The target is L-dopachrome isomerase from Salinivirgaceae.

Target sequence: MPYFKISMNKLLSGEQKHRALKSMHQLVVEALKKPDRFVMTSIADSQAMHFGLSDDPVAFVEFKSIGLPDTKALSAAICDLIMKEFDIEPDRVYIEFVDEPRNMFGHNRTTFEK

Starting minibinder: SLTAEEQFNELVEEYRREYPGEDPSFSAAYREITGKYRALAAQGKPNSPEAEALVDELSNLMV

Predicted structure:
């Protein structure tokens, strides 16, 4: 059920988004060892954002999973991806990590709690 | 409610049905967890707290 979303103030081409969504998916699969079928990735470009009262390139990341390992390693990997794909400096990236209980994540008219 | 053993068996059947040709890292993690569970079951502990924890770990892996 991982959900990985990046919001940023930069404008991206459709090709940039398509490539980045694939890289984001691969990061999730490699880091969490999860199957493809429940991985969701999302990009929101051209957002009105400030950080430190600056218009400079900035990103906010939401990273949610049922089961969430070492977040320091994930933070580094996510920042590396963002630098490579979007040329946004790691010190202008915030990441919110959420380790979800199965009953708090809905899918297909129910939750992941069995 | 299902026992850990019953839940394990359902997860194994789900894996066989839904995850053909999966990523090597997922498949390796699946085999590691199921191997540990089967070792506990072979010791006569298929519904022990340790077995329950492994079934939870497996369930979390697969979603």
């Amino acid at each position: 059920m991982p959900y990985f979303k990046i919001s940023m103030n930069k404008l991206l081409s459709g090709e940039q988004k398509h490539r980045a969504l694939k890289s984001m998916h691969q990061l999730v699969v490699e880091a969490l060892k999860k199957p493809d079928r429940f991985v969701m990735t999302s990009i929101a470009d051209s957002q009105a954002m400030h950080f430190g009262l600056s218009d400079d390139p900035v990103a906010f990341v939401e990273f949610k999973s049922i089961g969430l390992p070492d977040t320091k390693a994930l933070s580094a990997a996510i920042c590396d991806l963002i630098m490579k794909e979007f040329d946004i400096e790691p010190d202008r990236v915030y990441i919110e990590f959420v380790d979800e209980p199965r009953n708090m994540f809905g899918h297909n008219r129910t939750t992941f709690e069995k | 409610s299902l026992t850990a053993e019953e839940q394990f068996n359902e997860l194994v059947e789900e894996y066989r049905r839904e995850y053909p040709g999966e990523d090597p890292s997922f498949s390796a993690a699946y085999r590691e967890i199921t191997g540990k569970y089967r070792a506990l079951a072979a010791q006569g502990k298929p519904n022990s707290p340790e077995a329950e924890a492994l079934v939870d770990e497996l369930s979390n892996l697969m979603v």

Every structure and binding effect described here is computed, not measured.

## Trial 1

L11->M/F26->E/L61->I on the target: probable impairment. In helix 2 of the binder, F26 rests against target K34 and P35. L61 in helix 3 lies against target K33, while L11 in helix 1 makes no lasting contact. Glutamate puts a charge where a ring covers proline, which may be costly, but the variant has no reliable pose to check. The starting design remains the template for further substitutions.

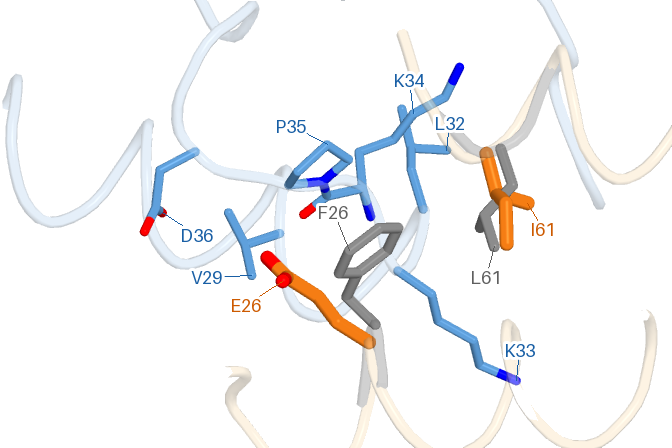
F26->E/L61->I laid onto the earlier pose near target K33, K34 and P35, with old side chains gray, new ones orange and target residues blue. In every panel, a dashed line is a polar contact in that particular model; a bond that most other predictions lack is treated as absent in the text.

## Trial 2

Should Y19->F/E22->G/M62->L be made, recognition of the target is predicted to deteriorate. Binder loop residues Y19 and E22 both lean on target P35, and Y19 also reaches R37. M62 only grazes the target. Losing a hydroxyl and a whole side chain could loosen this loop, though the variant's placement is too uncertain to tell.

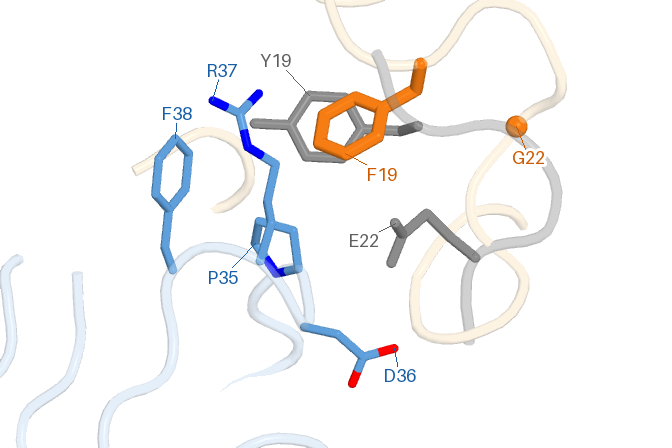
Y19->F/E22->G beside target P35, D36 and R37.

## Trial 3

E18->R/S25->V/F26->D leaves the binder a weaker one, by prediction. Binder E18 forms a salt bridge with target R37, so arginine would turn attraction into repulsion. Aspartate removes the ring at 26, and valine replaces a serine touching target K33. With no dependable pose, the blame cannot be divided.

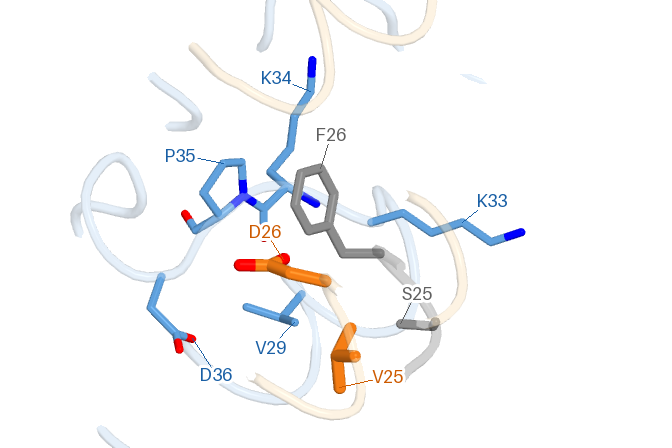
S25->V/F26->D near target V29, K33, K34 and P35.

## Trial 4

The N60->M/L61->N/V63->I variant's modelled grip on the target is looser than before. Binder N60 hydrogen-bonds to target R102, which methionine is poorly equipped to do. Asparagine makes position 61 polar where it meets target K33, and isoleucine enlarges the terminal V63, which sits against target F38, I66 and F112. Any of these could matter, and the variant cannot be placed with confidence.

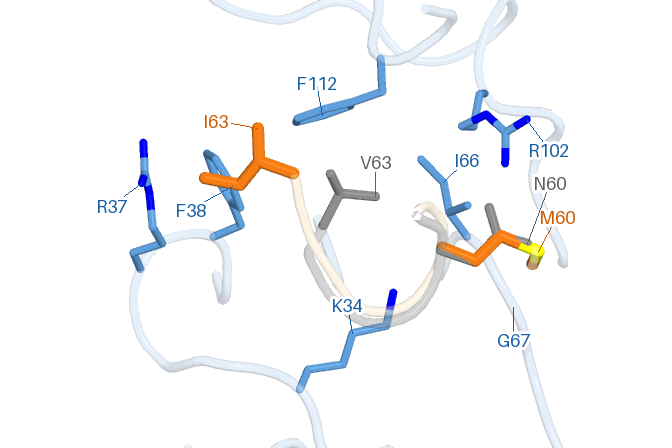
N60->M/V63->I laid onto the earlier pose near target F38, I66, R102 and F112.

## Trial 5

Carrying V63->F, the binder is expected to interact more weakly than the template does. Besides its hydrophobic contacts, V63 makes a backbone-to-backbone hydrogen bond with target M1. No trustworthy pose emerges, but a plausible reading is that a ring is too large for this spot and displaces the binder's C-terminus.

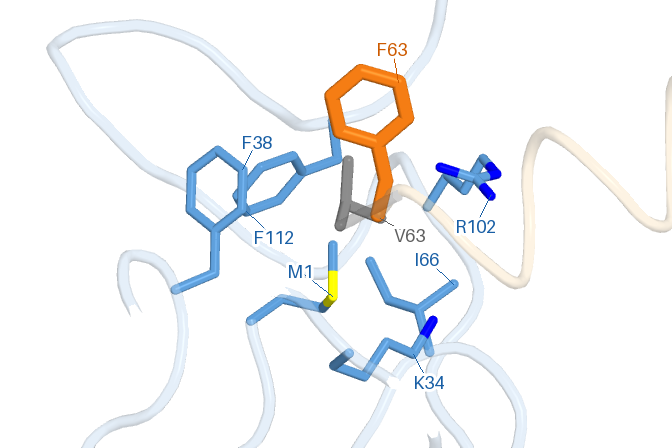
V63->F among target M1, F38, I66 and F112.

## Trial 6

Against the template, the Y19->R/E22->Q/F26->I variant loses on predicted affinity. All three binder positions touch target P35. Glutamine would relieve the like-charge contact between E22 and target D36, but two aromatic rings go with it, and the new arginine could repel target R37. The pose is unresolved, so this is inference.

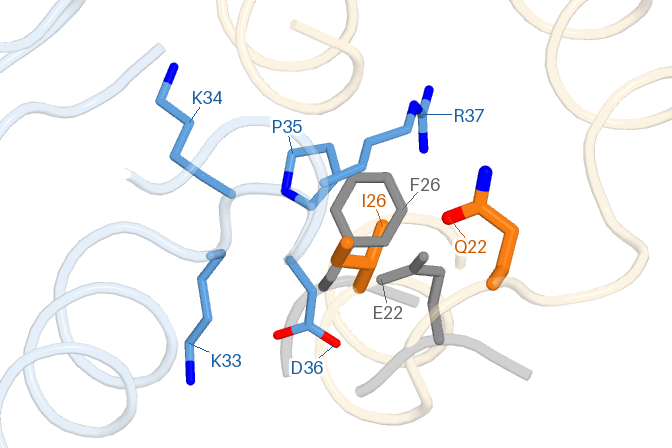
E22->Q/F26->I around target K34, P35 and D36.

## Trial 7

L11->S/E18->T/A29->E on the target: probable impairment. Threonine cannot keep the salt bridge from binder E18 to target R37. Glutamate at binder 29 might pair with target K33, but could also crowd the spot alanine occupies, and serine at 11 might destabilize helix 1. No convincing pose separates these possibilities.

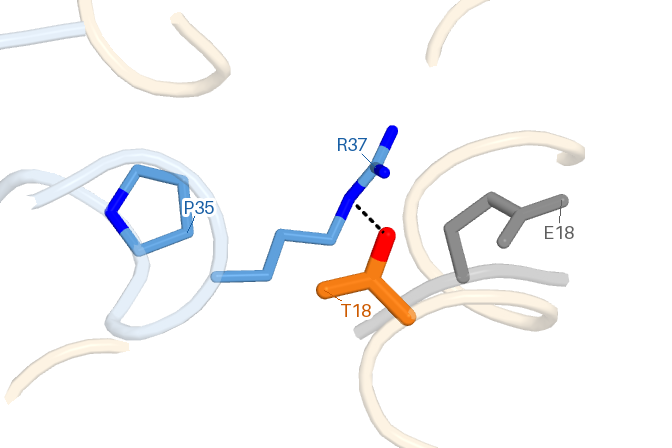
E18->T near target P35 and R37.

## Trial 8

Should D56->Q be made, recognition is expected to deteriorate. D56, in binder helix 3, forms a salt bridge with target R102, and glutamine removes its charge. The variant has no well-defined pose, but this lone substitution suggests the pairing helps hold the starting design in place.

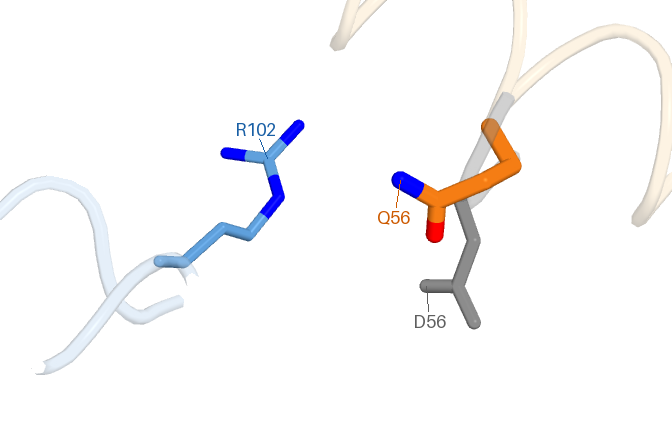
D56->Q beside target R102.

## Trial 9

D23->N/S25->V/L61->I leaves the binder a stronger one, by prediction, and the variant becomes the template. Binder D23 touches only target V29, whereas N23 hydrogen-bonds to target D36 and the K34 backbone. A neutral amide can donate hydrogen bonds, which likely suits an acidic neighbor better than a carboxylate does. V25 widens the serine's contact with target K33 to include V29 and E30, while I61 only brushes the target.

Elsewhere, binder Y19 reaches target F38, E18 gains a backbone hydrogen bond with R37, and S59 gains one with R102. Binder N60 leaves target I66 and the D56 salt bridge disappears, so that pairing is dispensable here.

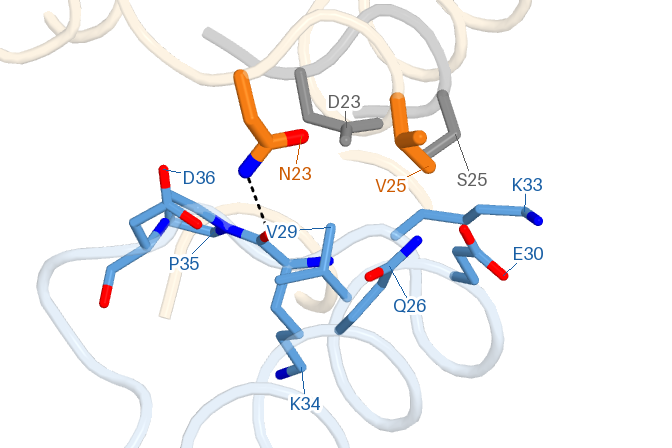
D23->N/S25->V near target V29, E30, K33, K34 and D36.

## Trial 10

The E22->Y variant's modelled grip is much looser than before. Despite its nearby like charge, binder E22 fits against target P35 and D36 and hydrogen-bonds to the D36 backbone. Tyrosine yields no credible pose. The glutamate's fit apparently outweighs the repulsion, or the ring is simply too bulky.

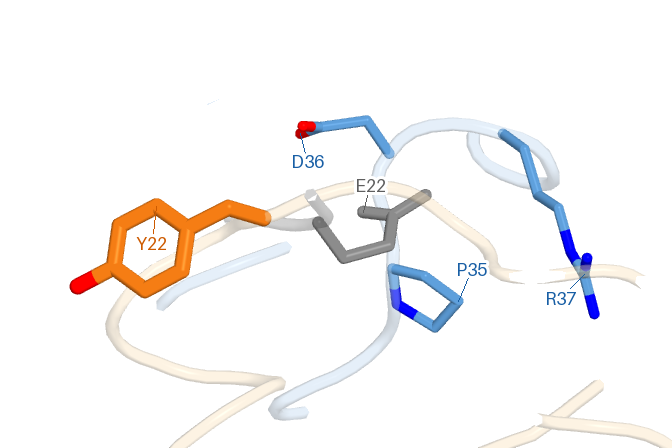
E22->Y beside target P35, D36 and R37.

## Trial 11

Carrying I61->L, the binder is predicted to interact more strongly than the template does, and the substitution is kept. Isoleucine skims target L32 through P35, while leucine settles against K33 again. Branching farther from the backbone probably helps it reach the lysine's hydrocarbon stem. This reversion also shows that the gain in trial 9 comes from D23->N/S25->V, though not how the two share it.

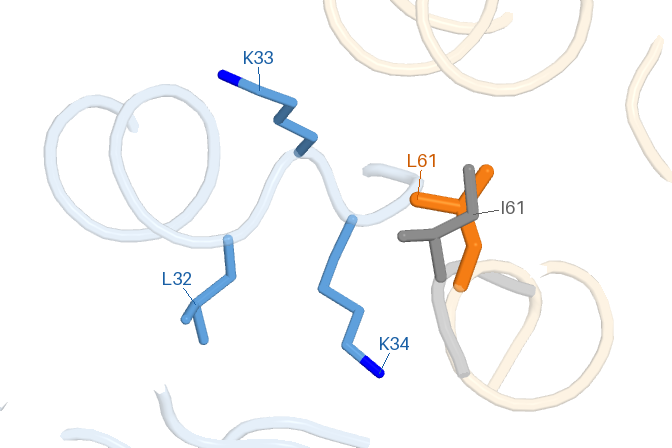
I61->L near target L32, K33 and K34.

## Trial 12

Against the template, the L11->M variant roughly ties on predicted affinity and is not adopted. Neither side chain at this helix 1 position keeps a contact with the target, so a conservative hydrophobic swap has little to alter.

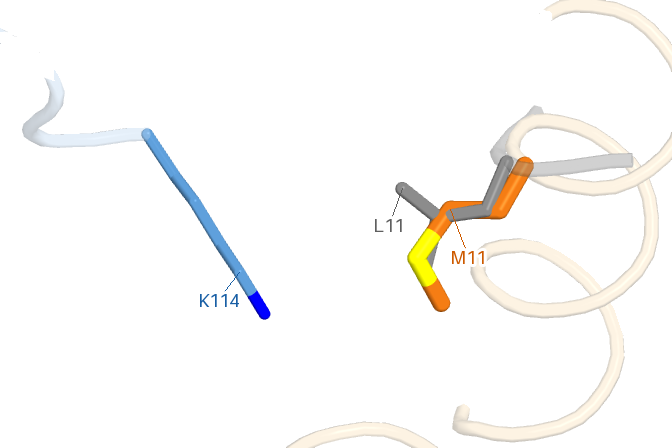
L11->M with target K114.

## Trial 13

E18->I/Y19->F/N60->E on the target: probable severe impairment. Binder I18 still touches target R37 but loses the salt bridge and backbone hydrogen bond. F19 keeps target P35 and lets go of R37 and F38. At binder 60, glutamate turns the hydrogen bond to target R102 into a salt bridge. The losses around R37 seem the likelier cause, though no substitution is isolated.

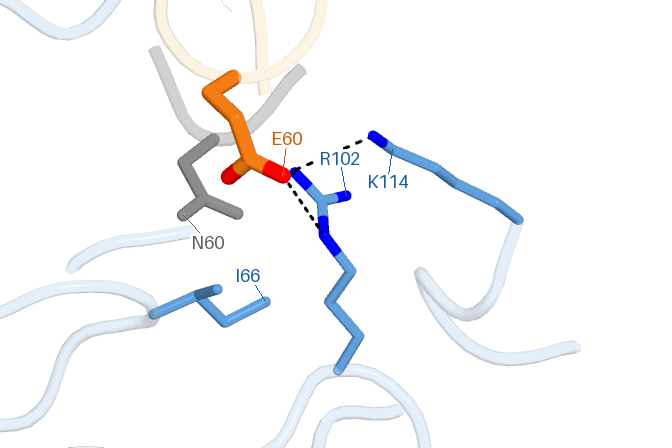
N60->E near target I66, R102 and K114.

## Trial 14

Should V25->A/A29->V/M62->Y be made, recognition is predicted to deteriorate sharply. Alanine at binder 25 hardly reaches target V29 and K33, which the valine covers. The new valine at binder 29 still meets K33, and Y62, like methionine, only grazes target F38.

Binder N23 picks up contacts with target V29 and D36, but E22 loses a hydrogen bond to the R37 backbone and V63 loses its bond to M1. Exchanging small and larger side chains on helix 2 may shift the whole binder.

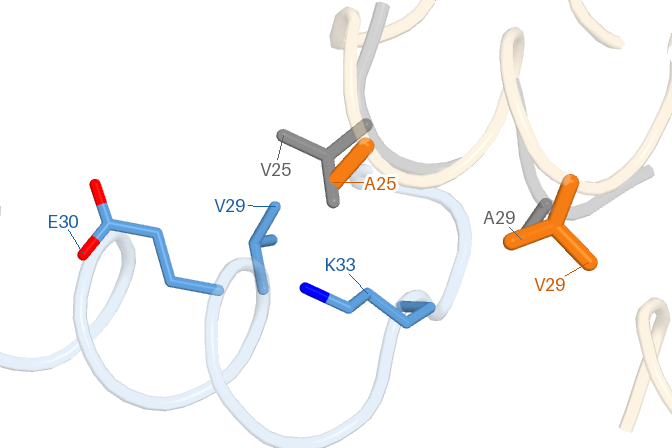
V25->A/A29->V facing target V29, E30 and K33.

## Trial 15

E18->L/F26->L/S59->R leaves the binder a far weaker one, by prediction. Leucines replace both the acid paired with target R37 and the ring over K34 and P35. Arginine at binder 59 adds positive charge near target R102 and K114, which the serine barely meets. All three are plausible liabilities, but no reliable pose confirms any.

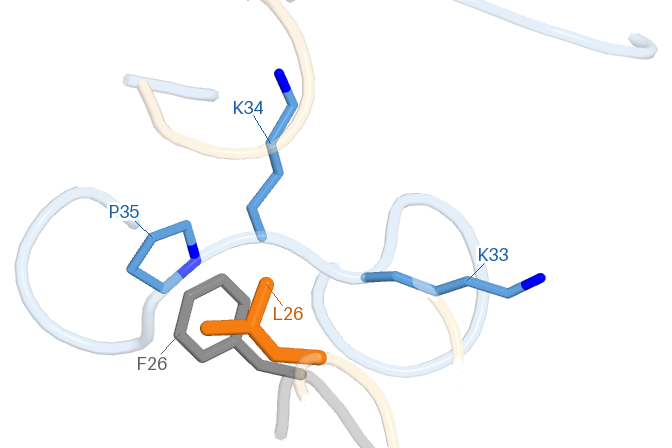
F26->L near target K33, K34 and P35.

## Trial 16

The P20->K/Y30->F/N60->E variant's modelled grip is tighter than before, and it becomes the template. Binder positions 20 and 30 make no lasting target contact before or after, so any effect there is probably indirect. E60 keeps the backbone hydrogen bond with target K34, gives up the bond to R102, and lies against I66 and G67. Binder E14 also regains a salt bridge with target K114 that the starting design has.

E60 pairs with R102 in trial 13 but not here, so that salt bridge does not explain the gain, and none of the three substitutions can take sole credit.

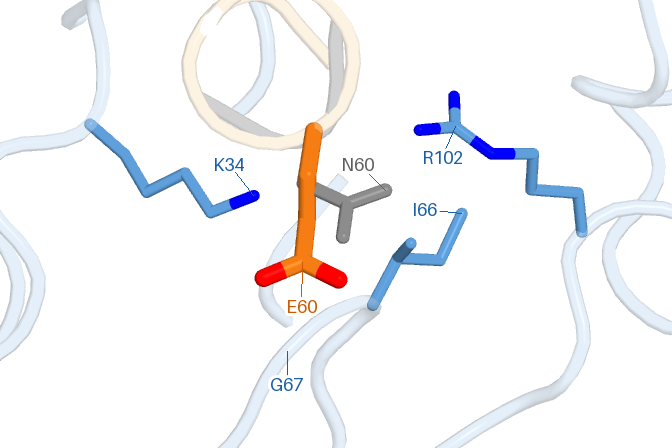
N60->E near target K34, I66, G67 and R102.

## What the predictions favor

The best design carries P20->K/D23->N/S25->V/Y30->F/N60->E. It has a confidently modelled interface and is predicted to bind far better than the starting design.

Final sequence: SLTAEEQFNELVEEYRREYKGENPVFSAAFREITGKYRALAAQGKPNSPEAEALVDELSELMV

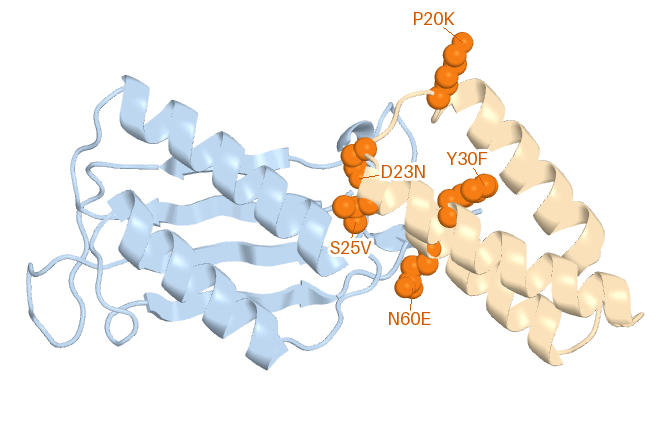
The final complex, with the target pale blue, the binder pale orange and side chains that differ from the start as orange spheres.

The predictions favor a binder that wraps the target's K33 to F38 stretch. Aromatic Y19 and F26 cover target P35, while V25, a small A29 and L61 surround K33, with leucine preferred over isoleucine at 61. In the binder's loop, N23 and E22 supply hydrogen bonds around target D36.

Acids at binder 14 and 18 meet target K114 and R37, and S59 hydrogen-bonds to R102. At the C-terminus, E60 and a compact V63 lie against target I66, with V63 also touching F112 and bonding to M1.

The clearest things to avoid are bulky rings at binder 22 and 63, each disfavored on its own, as is neutralizing D56 in the starting design. Every variant replacing E18, Y19 or F26 also fares worse, though always alongside other substitutions, so keeping those three is the cautious choice.